The target is a DUF2487 domain-containing protein from Bacillaceae. The site in question combines a short strand, the loop that follows it and several helices, with hydrophobic side chains lying among charged ones.

Target sequence: MKWIPQDIEMYLKSKEYVDTAVIPLLPVTFTGDMKQAASMAEFVTLLSYQMERQFKGRLLMLPGFSYLKSDTAHDEHLEELKKWESAILESGFRHVFYLTSDSGWKMAEGELGGSLLWLPSLPLEHMDETYRNSVLEDQVKQLLNLFVQKWQAGE

The starting design, a 69-residue minibinder: MTEEEVFELAEAMHGMSEKEMGKYLEENGISPEDIAEYSKKEPIKKDGEDYWLLKLKIKNMIVHVLVRR

A model of the two together, with the target as the first chain:
Amino acid sequence: MKWIPQDIEMYLKSKEYVDTAVIPLLPVTFTGDMKQAASMAEFVTLLSYQMERQFKGRLLMLPGFSYLKSDTAHDEHLEELKKWESAILESGFRHVFYLTSDSGWKMAEGELGGSLLWLPSLPLEHMDETYRNSVLEDQVKQLLNLFVQKWQAGE
Amino acid sequence: MTEEEVFELAEAMHGMSEKEMGKYLEENGISPEDIAEYSKKEPIKKDGEDYWLLKLKIKNMIVHVLVRR
Repeated sequence: MKWIPQDIEMYLKSKEYVDTAVIPLLPVTFTGDMKQAASMAEFVTLLSYQMERQFKGRLLMLPGFSYLKSDTAHDEHLEELKKWESAILESGFRHVFYLTSDSGWKMAEGELGGSLLWLPSLPLEHMDETYRNSVLEDQVKQLLNLFVQKWQAGE
Repeated sequence: MTEEEVFELAEAMHGMSEKEMGKYLEENGISPEDIAEYSKKEPIKKDGEDYWLLKLKIKNMIVHVLVRR
């Protein structure tokens, strides 16, 4: 399910079947490699669309959480994410996942109640459309395997 | 080895030469035989530099690694 009025109307009628929320984490920087951050954000966005497509009636894909990327852990963003996580869980979701290609979030996984879905980004902007779609399809398979594994573990 | 650990190997190998990648995999207990069977090379031009995008199978996982040509 997407964050659009039609899907939310359906969600409110079937809350017991939609127990998982996913937050895409979208890096932005003006002091580091802007192109790399944009490439990571594009990769995560495309993965989020495919993940939602595969699990339409089982998860709610939230709007992307945009953050100023630093070269270190993202401690300054943890309080905001904890507020989002608390609101999501209080609404009745049982599982919260964070989708990212930024390894700076790995240290935060122990401080969040939800689970991190981390994959290394690929430079999709340097690939032709046919090759990009083939590579993206492979990455979606690996994302789905990681998601199911963590979902089954009850994290 | 977990899926995340395999993804970490893939991230660490980005930008290596094939020789550097082979040494790194060996240091992490991955034999060349385990990866050569599933290698697929596609040329990539990034920022004026030439790369291979390798498709590897490590511990039943498919990963893509960008290596210097």

Every structure and binding effect described here is predicted by computation, and none is measured. Changes are always to the binder, and the residues they touch belong to the target. Each mutant is built on the running best, initially the starting design, and compared with it.

Glu3, in the binder's first helix, rests against the target's Asn145 and Leu146 and hydrogen-bonds to the Leu146 backbone. What does reversing its charge with Glu3→Lys do?

Prediction: The ranking is essentially unchanged. Lys3 touches only Leu146, while the binder's Ile62 gains a backbone hydrogen bond with Gln142. The sign of the charge here seems to matter little.

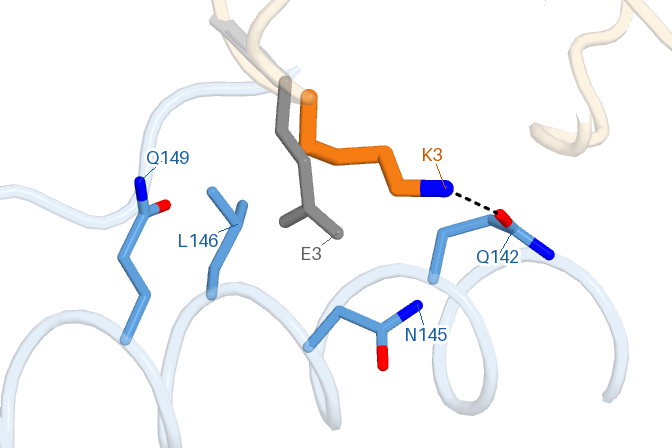
Glu3→Lys near the target's Asn145 and Leu146, with the old side chain gray, the new one orange and target residues blue. The close-ups each come from a single predicted structure, whose polar contacts are dashed; only those that persist from model to model count as bonds in the text.

What about Glu3→Met + Glu4→Lys + Glu42→Gln + Leu66→Glu? Besides Glu3's contacts, this involves Glu4, which forms a salt bridge with Lys150 but lies near the like-charged Glu109. Glu42 touches Tyr131, and Leu66 touches Pro123.

Prediction: The net effect is neutral. Met3 lies against Gln142, Leu143 and Leu146, Lys4 pairs with Glu109 instead, and Gln42 and Glu66 keep the old partners. The Ile62 hydrogen bond appears again, but the binder's Phe7 loses Gln142 and its Lys46 loses Pro123. Gains and losses may cancel.

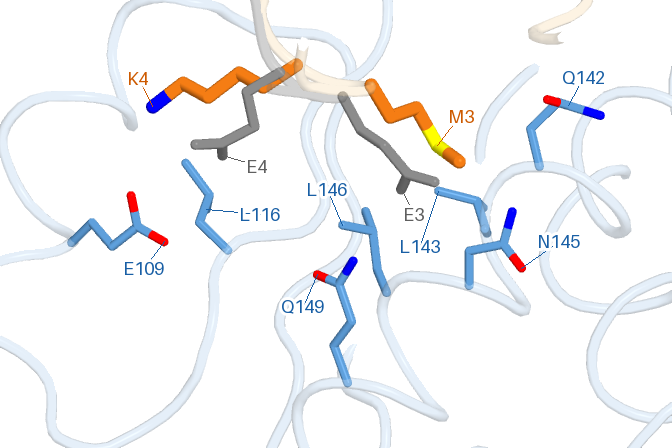
Glu3→Met + Glu4→Lys beside the target's Glu109, Gln142, Leu143 and Leu146.

Phe7, also in the first helix, lies against the target's Trp118, Leu119, Pro120 and Gln142. How does Phe7→Val fare?

Prediction: It ranks worse, and no reliable binding arrangement emerges. Valine is hydrophobic too, but probably too short to cover the surface that the ring spans.

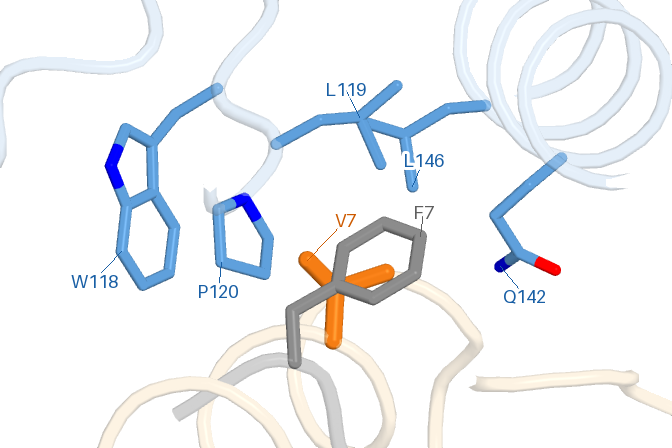
Phe7→Val with the target's Trp118, Leu119, Pro120 and Gln142.

Ala10 only grazes Pro120, Glu11 rests on Trp118 and Pro120, and Ile44 meets His126 and Tyr131. His64 contacts Leu122, Val135 and Asp138, hydrogen-bonding to the last. What follows from Ala10→Ile + Glu11→Trp + Ile44→Phe + His64→Glu?

Prediction: Predicted affinity falls, and the binder's placement becomes uncertain. Added bulk could crowd the interface, and Glu64 could repel Asp138, but no single change can be blamed.

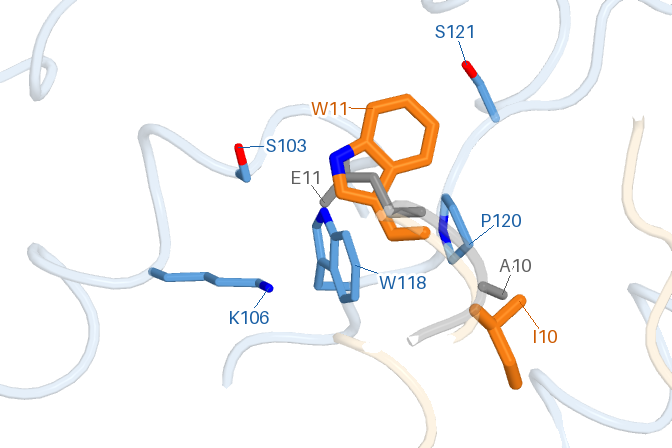
Glu11→Trp + Ala10→Ile, overlaid on the earlier pose, near the target's Trp118 and Pro120.

Glu11→Gln keeps the shape of the side chain that rests on Trp118 and Pro120 but removes its charge. Does that matter?

Prediction: The effect is negative, with no dependable model of the complex. Since the shape hardly differs, the charge probably contributes. The target's Lys106 is nearby, though Glu11 has no modelled salt bridge to it.

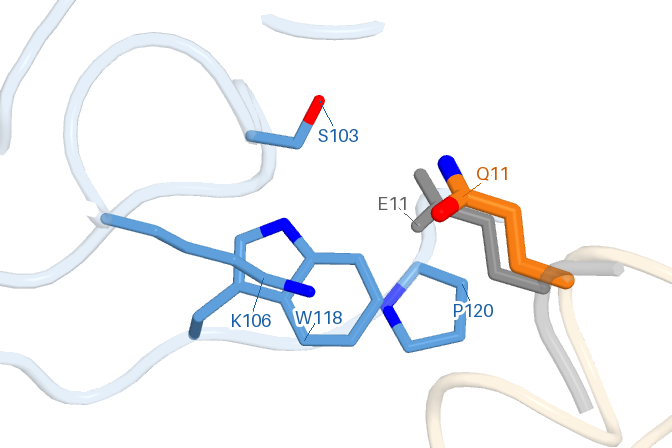
Glu11→Gln near the target's Lys106, Trp118 and Pro120.

Phe7→Tyr adds a hydroxyl to the ring lying against Trp118, Leu119, Pro120 and Gln142. What happens?

Prediction: Predicted affinity holds steady. Tyr7 keeps the packing on Trp118, Leu119 and Pro120 and hydrogen-bonds to Gln142, as does Ile62 through a backbone contact. The ring seems to do the work, and extra hydrogen bonds need not bring a gain.

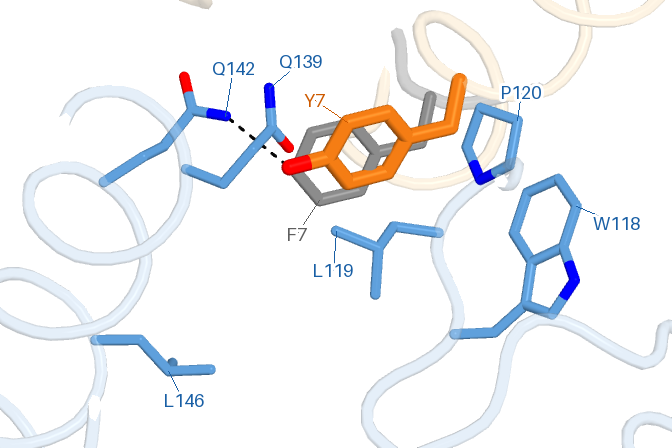
Phe7→Tyr among the target's Trp118, Leu119, Pro120 and Gln142.

What if Glu11→Lys puts a positive charge where glutamate meets Trp118 and Pro120?

Prediction: This mutant ranks worse and cannot be placed on the target with confidence. As with glutamine, the acid is gone, and lysine may also be repelled by the target's Lys106.

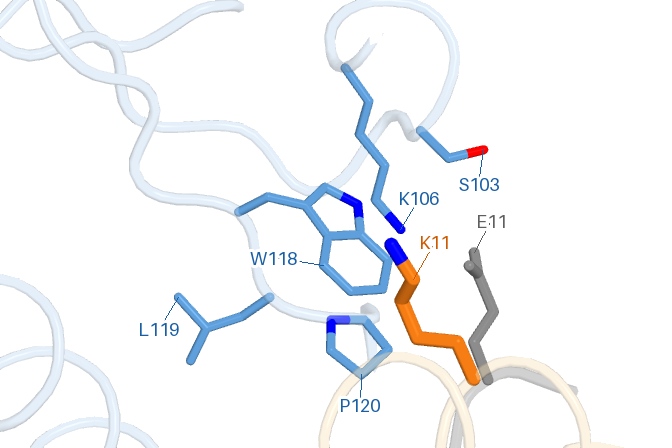
Glu11→Lys, overlaid on the earlier pose, near the target's Lys106, Trp118 and Pro120.

Leu53, on the binder's second strand, contacts the target's Met127 and Tyr131, while Glu11 lies on Trp118 and Pro120. How does Glu11→His + Leu53→Glu compare?

Prediction: The predicted effect is negative, and the binding arrangement is in doubt. Losing Glu11 might suffice, although a charge against Met127 and Tyr131 could carry its own cost.

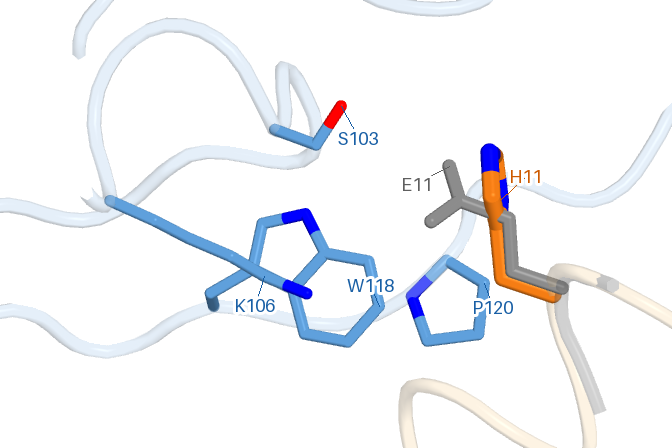
Glu11→His, overlaid on the earlier pose, beside the target's Trp118 and Pro120.

Phe7 covers the patch around Trp118, and Ala10 just reaches Pro120. What comes of Phe7→Tyr + Ala10→Lys?

Prediction: Predicted affinity drops, and no trustworthy complex results. Tyr7 alone is neutral, so suspicion falls on Lys10, by itself or in combination. A long, charged side chain may fit poorly beside Pro120.

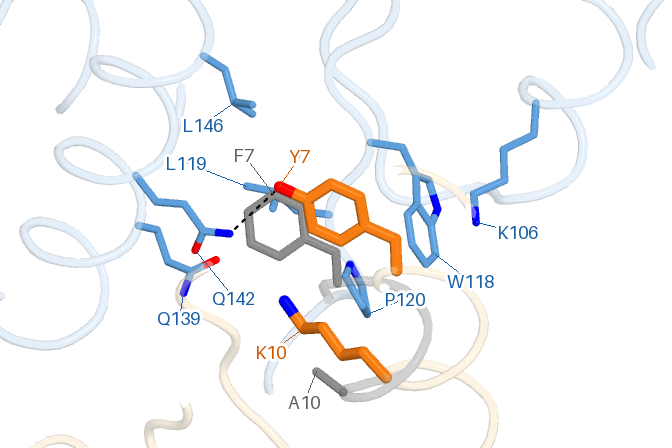
Phe7→Tyr + Ala10→Lys near the target's Lys106, Trp118 and Pro120.

Ser39 sits in a binder loop with no lasting target contact, and Glu42, on the first strand, touches Tyr131. What does Ser39→Ala + Glu42→His do?

Prediction: It ranks better and becomes the running best, so both changes carry forward. His42 still touches Tyr131, and Ala39 stays clear of the target. A ring may suit the tyrosine better than an acid does, but the contacts show no clear cause, and either change could be responsible.

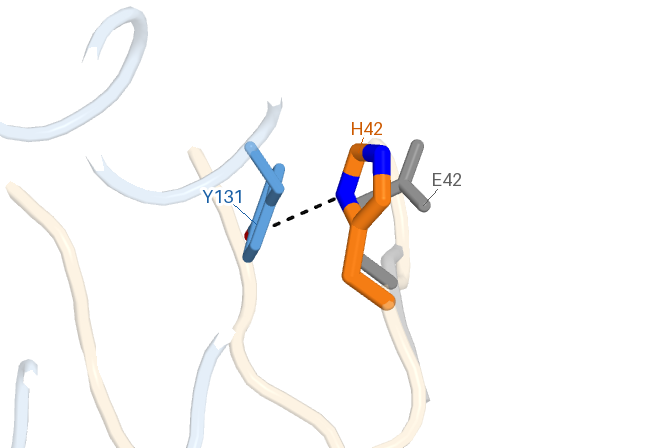
Glu42→His next to the target's Tyr131.

Phe7 lies on the patch around Trp118, and Lys46, on the first strand, rests against Pro123 and His126. What is the effect of Phe7→His + Lys46→Thr?

Prediction: Predicted affinity falls sharply, leaving no credible placement. Histidine is smaller and more polar than phenylalanine, and threonine lacks lysine's reach, so both contact areas may suffer. Their shares cannot be separated.

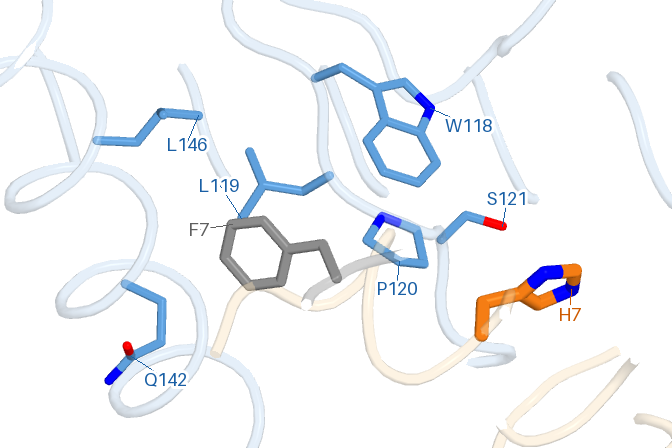
Phe7→His, overlaid on the earlier pose, with the target's Trp118, Leu119 and Pro120.

In the running best, His64 on the third strand presses against the target's Leu122, Val135 and Asp138. How does His64→Leu perform?

Prediction: It ranks far worse, with an unresolved binding arrangement. Leucine might seem to match Leu122 and Val135, but it has neither a flat ring nor a polar group for Asp138, which may explain the loss.

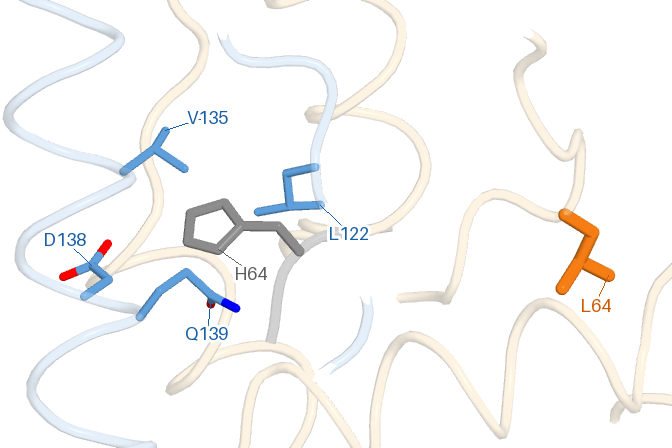
His64→Leu, overlaid on the earlier pose, near the target's Leu122, Val135 and Asp138.

And how does His64→Tyr perform, replacing the same contact with Leu122, Val135 and Asp138?

Prediction: Predicted affinity rises, and Tyr64 joins the running best. It keeps those partners, reaches Gln139 and hydrogen-bonds to Asp138, while Ile62 gains its backbone hydrogen bond with Gln142. Tyrosine appears to serve both sides of this mixed surface, offering a ring to the hydrophobic residues and a hydroxyl to the acid.

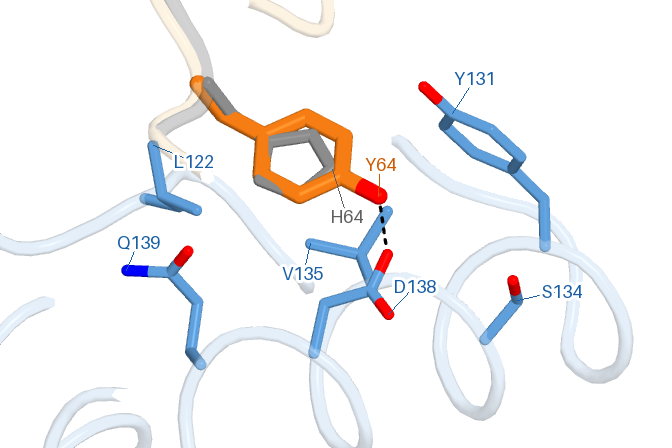
His64→Tyr among the target's Leu122, Val135, Asp138 and Gln139.

The binder's Glu18 and Ile35, in its second and third helices, have no regular contact with the target. Does Glu18→Gln + Ile35→Leu make a difference?

Prediction: The ranking stays about level. Neither new residue engages the target, as expected of conservative changes away from the interface.

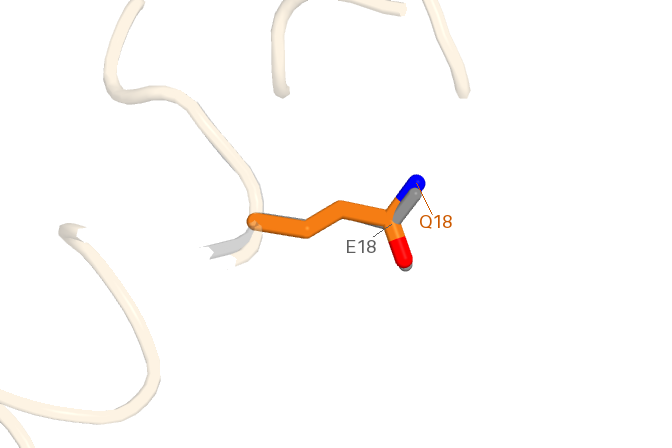
Glu18→Gln, with no target residue close enough to show.

Tyr64 contacts Leu122, Val135, Asp138 and Gln139, with a hydrogen bond to Asp138. What does Tyr64→Ile bring?

Prediction: The predicted effect is strongly negative, and the model no longer settles on a convincing complex. Isoleucine echoes leucine, suggesting that hydrophobicity alone is insufficient here.

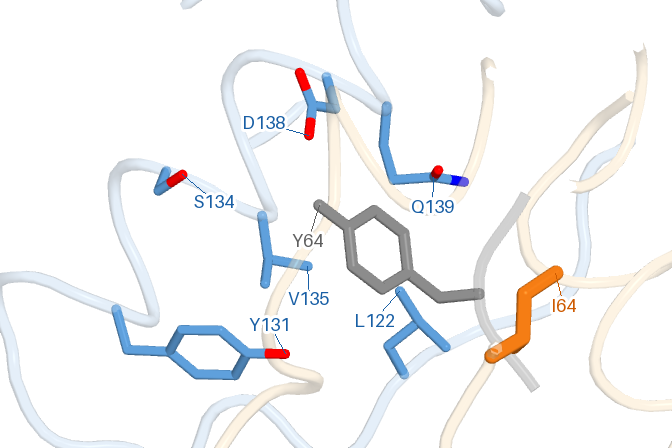
Tyr64→Ile, overlaid on the earlier pose, beside the target's Leu122, Val135, Asp138 and Gln139.

What does Glu18→Gln do alone, at a position with no steady partner on the target?

Prediction: Predicted affinity is much the same. Gln18 remains out of contact. The hydrogen bond between the binder's Ile62 and Gln142 disappears without evident cost, so it is probably marginal.

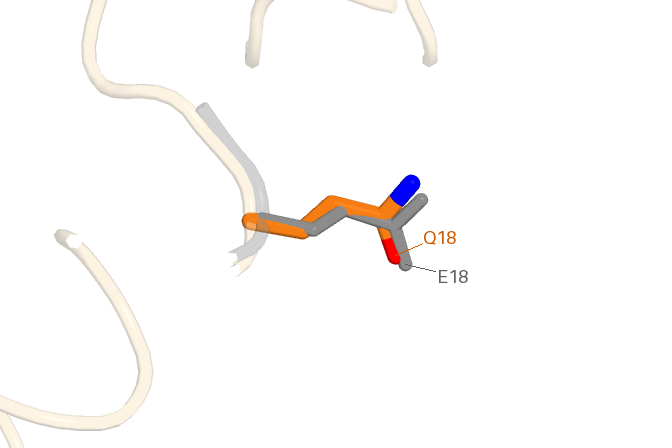
Glu18→Gln, without any target residue in drawing range.

His14, in a binder loop, brushes Pro120, Ser121 and Leu122, and Lys55, on the second strand, forms a salt bridge with Asp138. Ser17 and Tyr38 make no consistent target contact. How does His14→Arg + Ser17→Glu + Tyr38→Phe + Lys55→Arg rank?

Prediction: It ranks better, and the whole set passes into the running best. Arg14 hydrogen-bonds to the Ser121 backbone, and Arg55 preserves the salt bridge. Glu17 and Phe38 stay off the target, and the Ile62 hydrogen bond is lost. Arginine's reach and broad hydrogen-bonding head plausibly help, but no mutant isolates any of these changes.

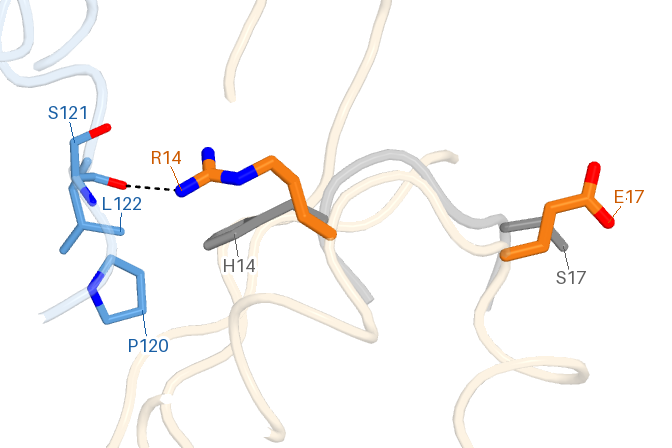
His14→Arg + Ser17→Glu near the target's Pro120, Ser121 and Leu122.

Glu11 still rests on the target's Trp118 and Pro120. What happens when Glu11→Leu offers them a hydrophobic side chain?

Prediction: Predicted affinity falls. Leu11 keeps both partners, although the binder's Phe7 loses a contact it had acquired with Leu146. Packing alone seems not to replace glutamate, consistent with a role for the charge that every substitute tried here lacks.

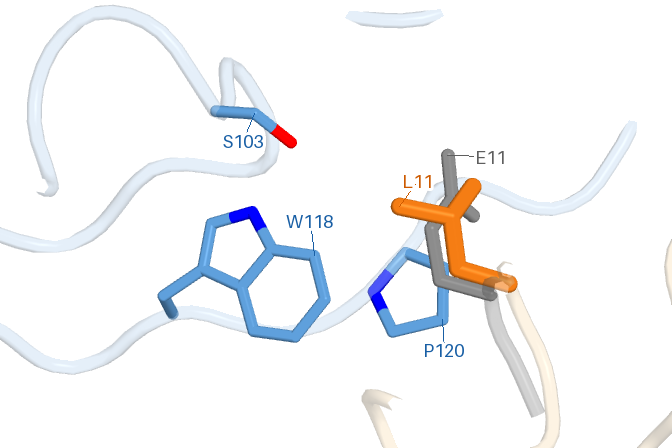
Glu11→Leu against the target's Trp118 and Pro120.

Neither Glu18 nor Met21, both in the binder's second helix, maintains a contact with the target. What is the result of Glu18→Gln + Met21→Arg?

Prediction: The mutant ranks worse. The new residues remain away from the target, while the binder's Glu3 loses its packing on Leu146. Gln18 was neutral in an earlier design, which points toward Arg21, perhaps through an effect on the binder's fold. The contacts do not settle the cause.

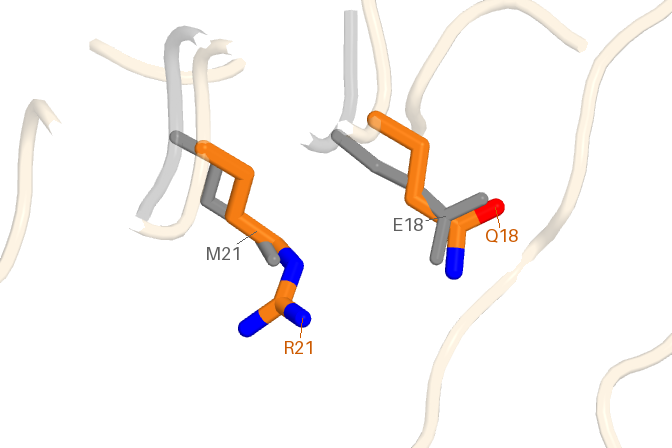
Glu18→Gln + Met21→Arg, with no target residue near enough to draw.

The best design overall carries His14→Arg + Ser17→Glu + Tyr38→Phe + Ser39→Ala + Glu42→His + Lys55→Arg + His64→Tyr. It ranks far better than the starting design, and its interface is predicted with confidence.

Final sequence: MTEEEVFELAEAMRGMEEKEMGKYLEENGISPEDIAEFAKKHPIKKDGEDYWLLRLKIKNMIVYVLVRR

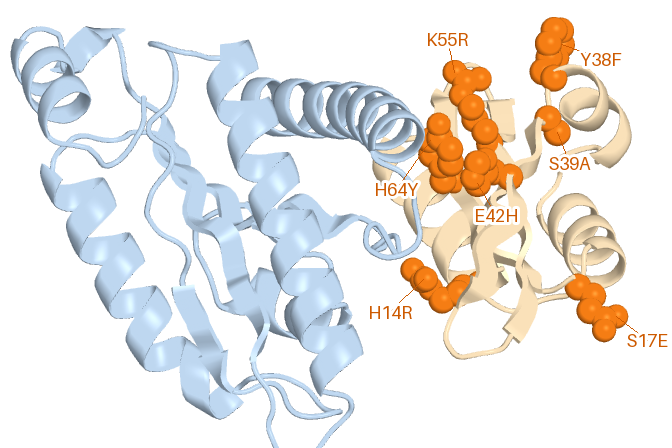
The whole final complex, with the target pale blue, the binder pale orange and side chains that differ from the start as orange spheres.

For this target, the predictions favor aromatic rings at two binder positions. Position 7 needs phenylalanine or tyrosine to cover the target's Trp118, Leu119 and Pro120. Position 64 does best with tyrosine, which lies on Leu122 and Val135 and hydrogen-bonds to Asp138. They also favor glutamate at position 11, even though its modelled contacts are only packing against Trp118 and Pro120.

Around these, the best design places His42 and Leu53 against the target's Tyr131, Ile44 and Lys46 against His126, and Arg14 toward the Ser121 backbone. Salt bridges join the binder's Glu4, Glu8, Asp47 and Arg55 to the target's Lys150, Lys106, Lys35 and Asp138, respectively. These contacts are not tested singly, so their individual worth is less certain. Binder positions 3 and 18 appear tolerant.

The predictions argue against a small side chain at position 7, an aliphatic one at 64 and removal of the acid at 11. More tentatively, they discourage lysine at position 10 and arginine at 21, the latter despite its lack of contact with the target.